# Designing a minibinder against IbaG

The target was the acid stress protein IbaG from Escherichia coli.

Target sequence: MENNEIQSVLMNALSLQEVHVSGDGSHFQVIAVGELFDGMSRVKKQQTVYGPLMEYIADNRIHAVSIKAYTPAEWARDRKLNGF

Starting binder sequence: SNFDLSGMTPVEMIHPAKVILLQAFAGETEAEQSLIRLLKQLIEHPLLRGHRDLLKQMLRLYQKYIRGEMPANEAAEKMLEKIEKIADAVQ

Computed backbone of the complex, before any changes:
Amino acid sequence: MENNEIQSVLMNALSLQEVHVSGDGSHFQVIAVGELFDGMSRVKKQQTVYGPLMEYIADNRIHAVSIKAYTPAEWARDRKLNGF
Amino acid sequence: SNFDLSGMTPVEMIHPAKVILLQAFAGETEAEQSLIRLLKQLIEHPLLRGHRDLLKQMLRLYQKYIRGEMPANEAAEKMLEKIEKIADAVQ
């Protein structure tokens, strides 16, 4: 699966401001930025982003994905720590 | 039956554990039943020997939650922290 396909799936399924995907076609890292995460626990943020990806995990197009989820305010503070 | 872990790398074993963990705390009944079995298999897996203590801690947290000795939100957060620490180490 391509990085831009994962980005599109997440942008289409969730109200996100930014999605950054890196990976090798099998193992991926996702940074999701969205106001919808405000007030969510870390567990709820993970569940929310994994939800749209479960179809691709189940059919082995994604073998592993790590997720970091931020509000835009959190992202503004932390983006340089993630190389942005 | 048990999970088939043959041929899997450490990251390929830990990722399904994280997924099942998140599904169990979302109330998915099959995931709740599967999580204990998977954690027990991972604890005994030779490739995860360096992470055995964290995996055992996760199993104990989940068992406390099931027994009503720990709230769901506390158990979920503590287990997520531990599985993510393992995931970071094996990537």
């Amino acid at each position: 699966m391509e990085n831009n396909e994962i980005q599109s799936v997440l942008m289409n399924a969730l109200s996100l401001q930014e999605v950054h995907v890196s990976g090798d076609g099998s193992h991926f890292q996702v940074i999701a930025v969205g106001e919808l995460f405000d007030g969510m626990s870390r567990v709820k943020k993970q569940q929310t982003v994994y939800g749209p990806l479960m179809e691709y995990i189940a059919d082995n197009r994604i073998h592993a994905v790590s997720i970091k989820a931020y509000t835009p305010a959190e992202w503004a503070r932390d983006r340089k720590l993630n190389g942005f | 039956s048990n999970f088939d872990l043959s041929g899997m790398t450490p990251v390929e074993m830990i990722h399904p554990a994280k997924v099942i963990l998140l599904q169990a705390f979302a109330g998915e009944t099959e995931a709740e039943q599967s999580l204990i079995r998977l954690l027990k298999q991972l604890i005994e897996h030779p490739l995860l020997r360096g992470h055995r203590d964290l995996l055992k801690q996760m199993l104990r947290l989940y068992q406390k939650y099931i027994r009503g000795e720990m709230p769901a939100n506390e158990a979920a957060e503590k287990m997520l922290e531990k599985i993510e620490k393992i995931a970071d180490a094996v990537q």

All structures and outcomes described here are computed predictions, untested by experiment.

## Helix 4 and the edges of the interface

The first mutant, A76W, was expected to be a much weaker binder than the starting design. A76, on binder helix 4, had rested against the target's V43, and with tryptophan there the binder could not be placed reliably. The large ring probably did not fit where a methyl group had sat.

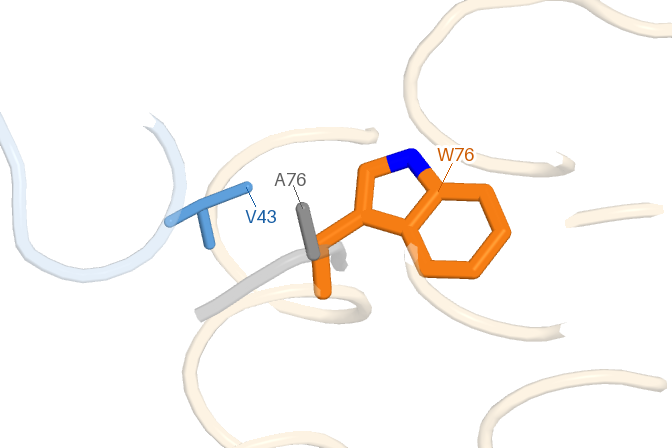
A76W near the target's V43, with the old side chain in gray, the new one in orange and target residues in blue. The close-ups each come from a single predicted structure, whose polar contacts are dashed; only those that persist from model to model count as bonds in the text.

E77Q also gave a much weaker predicted binder. E77, on helix 4, had formed a salt bridge with the target's R42, and had both touched V43 and hydrogen-bonded to its backbone. Glutamine has nearly the same shape but no charge, and it left no dependable binding mode, suggesting that the carboxylate mattered.

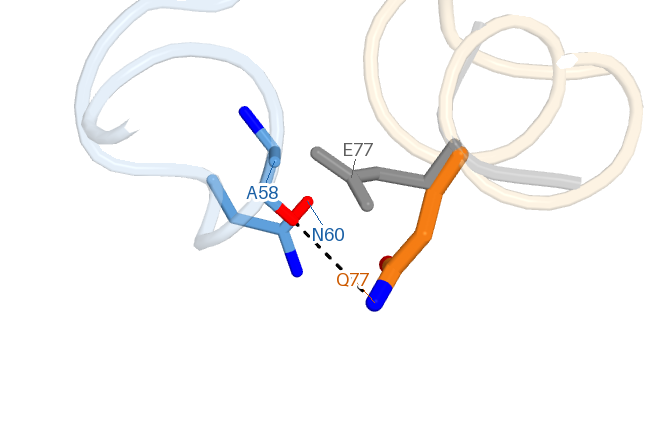
E77Q with the target's A58 and N60, the old binder overlaid on the new pose.

With E12N + Q23V, expected binding was about unchanged, and the start remained the running best. On helix 1, N12 turned a glancing contact with the target's H27 into a hydrogen bond, while position 23 still only grazed the target's M54. The binder's H15 and E77 gained hydrogen bonds to the target's Y50 and S41, respectively, but E77 lost its salt bridge.

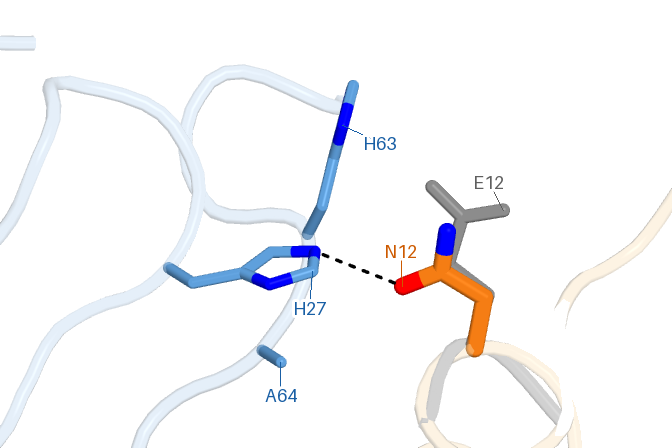
E12N with the target's H27, H63 and A64.

The E77V mutant was expected to be a far weaker binder, and no convincing complex emerged. Valine could in principle offer nonpolar contact to the target's V43, but its side chain can neither accept a hydrogen bond nor pair with arginine. Like glutamine, it pointed to a need for the carboxylate.

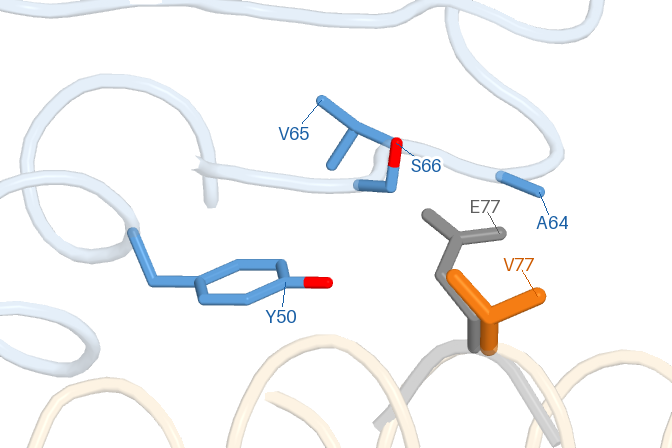
E77V with the target's Y50, A64, V65 and S66, the old binder overlaid on the new pose.

E12L + F25N + A76L + E84N made for a much weaker predicted binder, with no reliable placement. The binder's E12, F25 and E84 had only brushed the target, whereas A76 had sat directly against the target's V43. Crowding by leucine there was plausible, but could not be separated from the other mutations.

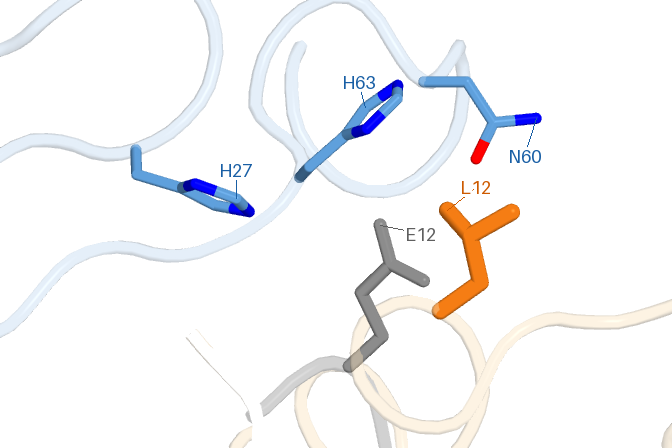
E12L with the target's H27, N60 and H63.

For H15V + F25L + A76G + E84N, the expectation was again a far weaker binder, whose position on the target was uncertain. H15, on helix 1, had nestled against the target's I57, A64 and V65 and hydrogen-bonded to the backbone of H63 and V65. A valine side chain cannot make those bonds, and glycine tends to destabilize helices, so several causes were possible.

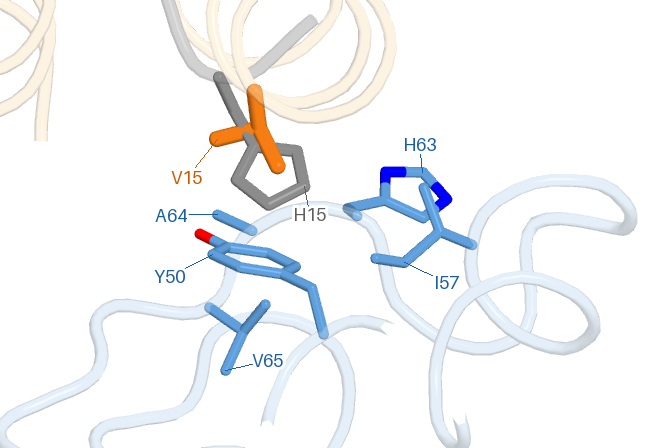
H15V with the target's Y50, I57, H63, A64 and V65.

## Position 80, helix 1 and the surrounding scaffold

L80W was expected to be a stronger binder and became the running best. On helix 4, leucine had lain against the target's R42 and V43, and tryptophan kept both while reaching Q46. The binder's E77 gained a hydrogen bond to the target's S41, while the binder's K18 lost its bond to Q46 and its packing against Y50. The broader ring may have covered this patch better in this design.

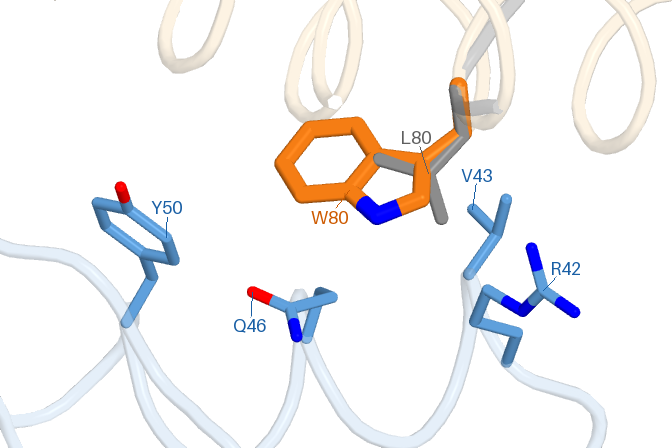
L80W with the target's R42, V43, Q46 and Y50.

Adding S6T + R52K + Y65H + K78R left predicted binding much the same, and the mutant was set aside. These binder positions, spread over a loop and helices 3 and 4, made no lasting contact with the target before or after.

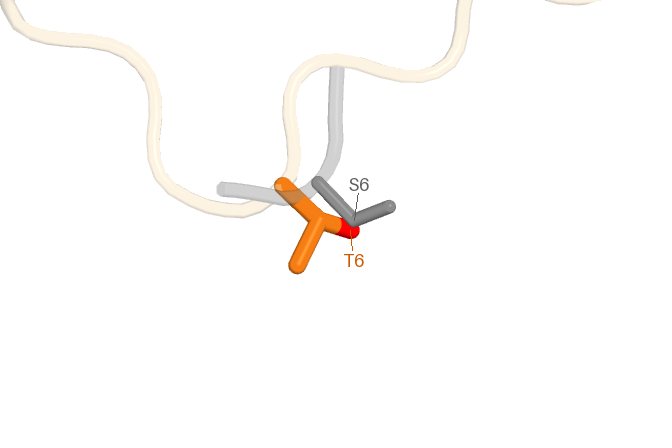
S6T, with no target residue near enough to be drawn.

H15L + K18Q + V19M + W80Y was expected to be a much weaker binder than the running best. L15 retained only the target's A64, losing histidine's hydrogen bonds to Y50 and the backbone of H63 and V65, and the binder's Q18 had no persistent contact. M19 still met the target's Y50, M54 and I57, and Y80 kept tryptophan's partners while adding a hydrogen bond to Q46. Position 15 was therefore the likeliest cause, though it was never changed alone.

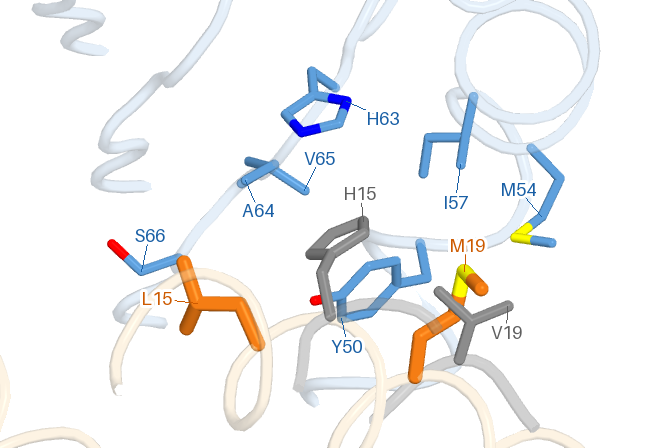
H15L and V19M with the target's Y50, M54, I57, H63, A64, V65 and S66.

A26G + Y62L yielded a stronger predicted binder, and both mutations were carried forward. Position 26, on helix 1, skimmed the target's Q47 before and after, and position 62, on helix 3, had no regular target contact. The backbone of the binder's F25 gained a hydrogen bond to Q47, perhaps through a small adjustment of the helix, but neither mutation could be credited individually.

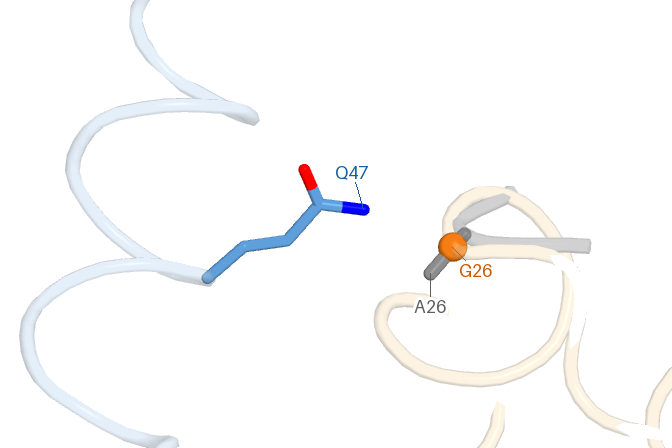
A26G with the target's Q47.

With P16K + Q23K + R52K + L61I, the design was expected to be a stronger binder still, and it became the running best. K23 now lay against the target's M54, which glutamine had only grazed; lysine's long hydrocarbon stem suits such a neighbor. The binder's H15 also settled against the target's Y50. The other mutated positions stayed off the interface, although indirect contributions could not be excluded.

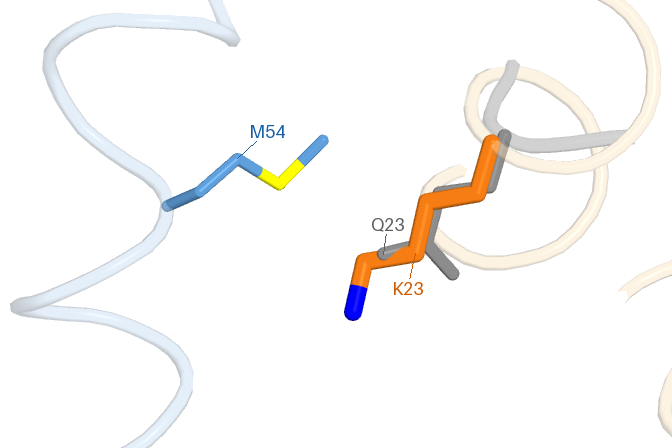
Q23K with the target's M54.

## Around the target's V43, Q46 and Q47

F25T was predicted to bind about as well as the running best and was not kept. On helix 1, threonine preserved the backbone hydrogen bond to the target's Q47 and added a bond from its side chain. Such a bond may gain little when it replaces bonds to water.

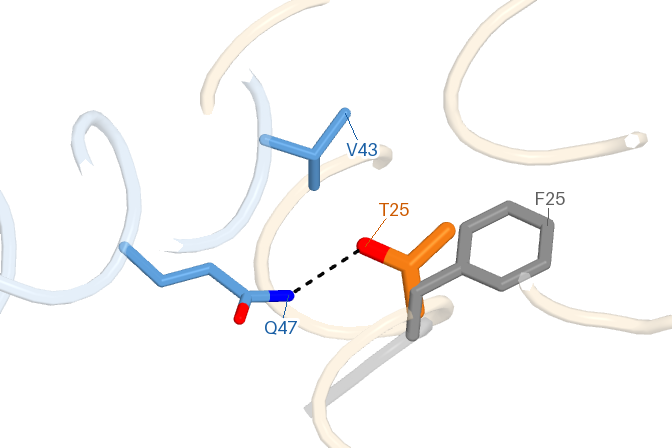
F25T with the target's V43 and Q47.

The reversion W80L made no appreciable difference to expected binding, so W80 stayed. Tryptophan had been touching the target's V43 and Q46, and leucine reached these and R42. The binder's K18 recovered its contacts with the target's Q46 and Y50, while H15 and E77 lost some of their hydrogen bonds. Tryptophan's earlier advantage apparently depended on the rest of the binder.

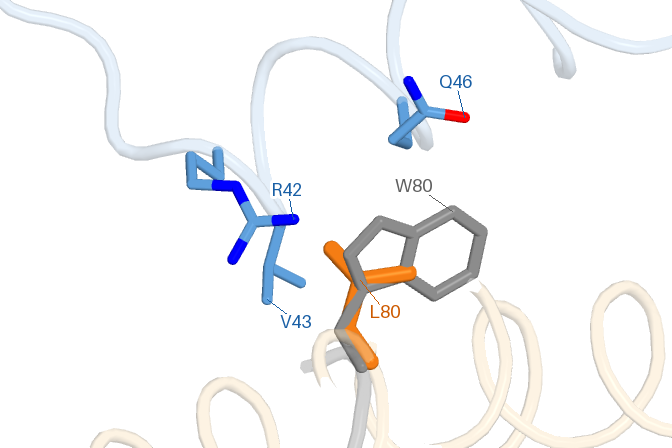
W80L with the target's R42, V43 and Q46.

A76I was expected to be a weaker binder. Isoleucine still met the target's V43, but on helix 1, V19 lost contact with the target's Y50, and L22 lost its packing against Q46 and its backbone hydrogen bond to Q47. Extra bulk on helix 4 may have nudged helix 1 out of place, consistent with the larger penalty for tryptophan.

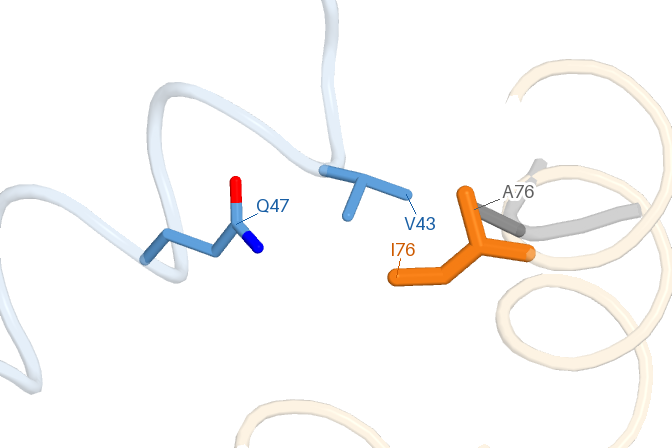
A76I with the target's V43 and Q47.

From T9Y + G26N + E77L + W80T came a far weaker predicted binder with no trustworthy pose. The binder's T9, in a loop, and G26 had been marginal contacts. E77L, however, removed the carboxylate that engaged the target's S41, R42 and V43, and W80T shrank the side chain covering V43 and Q46. Given the single mutants at 77, losing glutamate could have been enough.

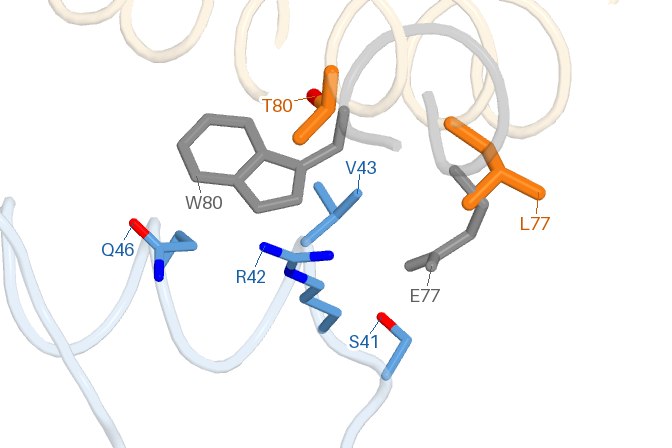
E77L and W80T with the target's S41, R42, V43 and Q46.

## The nonpolar contacts of helices 1 and 4

For V19W, a weaker binder was expected. Valine, on helix 1, had fitted against the target's Y50, M54 and I57, whereas tryptophan met I57 and A58, and the binder's E77 lost its salt bridge. The ring seemed too large to sit in valine's nonpolar patch.

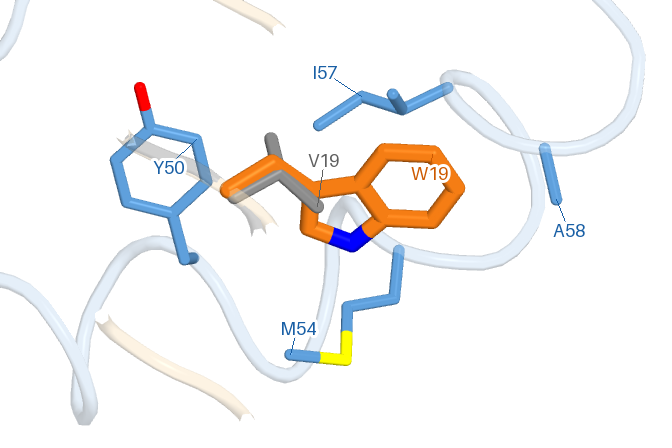
V19W with the target's Y50, M54, I57 and A58.

M79I + W80L was expected to be neither a stronger nor a weaker binder, and the running best stood. On helix 4, position 79 remained off the interface, while L80 touched the target's R42 and V43. The binder's K18 again regained the target's Q46 and Y50, possibly offsetting E77's loss of its salt bridge and its hydrogen bonds to S41 and the R42 backbone.

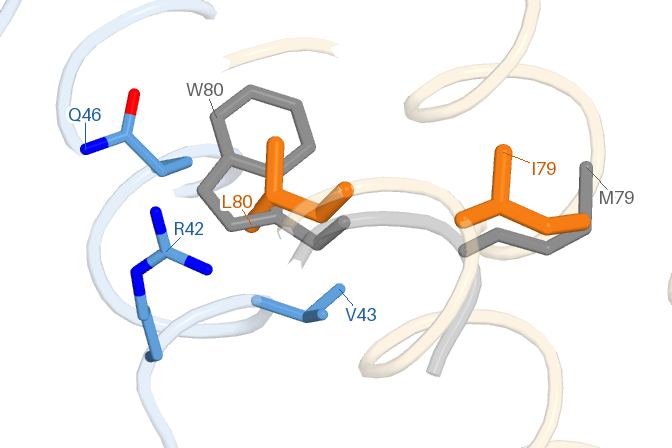
W80L and M79I with the target's R42, V43 and Q46.

E12L + L22V + A76L + W80N produced a much weaker predicted binder that could not be positioned with confidence. The binder's E12 had been contacting the target's H27 and H63, and L22 had spanned Q46, Q47 and Y50. The mutations removed a polar group at 12, shortened the side chains at 22 and 80 and enlarged the one at 76, and any of these could have contributed.

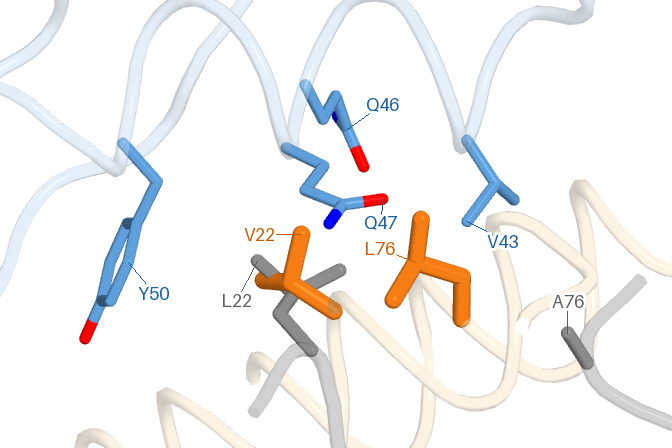
L22V and A76L with the target's V43, Q46, Q47 and Y50.

## The interface as a whole

The overall best design carried P16K + Q23K + A26G + R52K + L61I + Y62L + L80W and was expected to be a much stronger binder than the start.

Final binder sequence: SNFDLSGMTPVEMIHKAKVILLKAFGGETEAEQSLIRLLKQLIEHPLLRGHKDLLKQMLRILQKYIRGEMPANEAAEKMWEKIEKIADAVQ

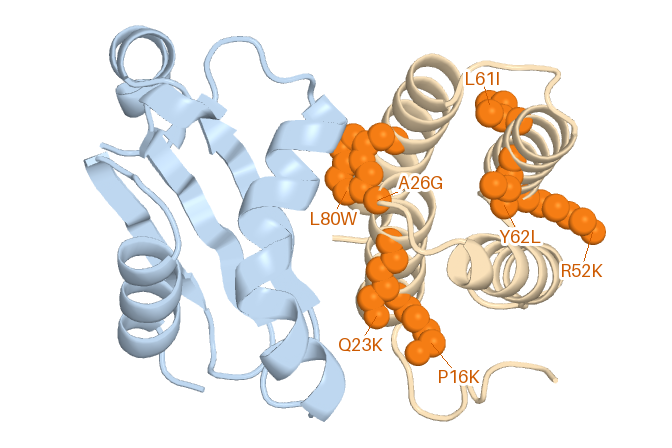
The final complex, with the target in pale blue, the binder in pale orange and side chains that differ from the start as orange spheres.

On binder helix 4, the predictions favored a small alanine at 76 against the target's V43, and glutamate at 77 facing S41, R42 and V43. The glutamate's value probably went beyond its salt bridge, which some mutants lost without penalty. Position 80 suited a large nonpolar side chain, with tryptophan ahead of leucine in the starting design but level with it later.

On helix 1, they favored a compact nonpolar residue at 19 against the target's Y50, M54 and I57. With support only from combined mutations, they also favored histidine at 15 to bond with the backbone of the target's H63 and V65, leucine at 22 across Q46, Q47 and Y50, lysine at 23 beside M54, and glycine at 26 near Q47. The clearest things to avoid were added bulk at 76, tryptophan at 19 and loss of the carboxylate at 77.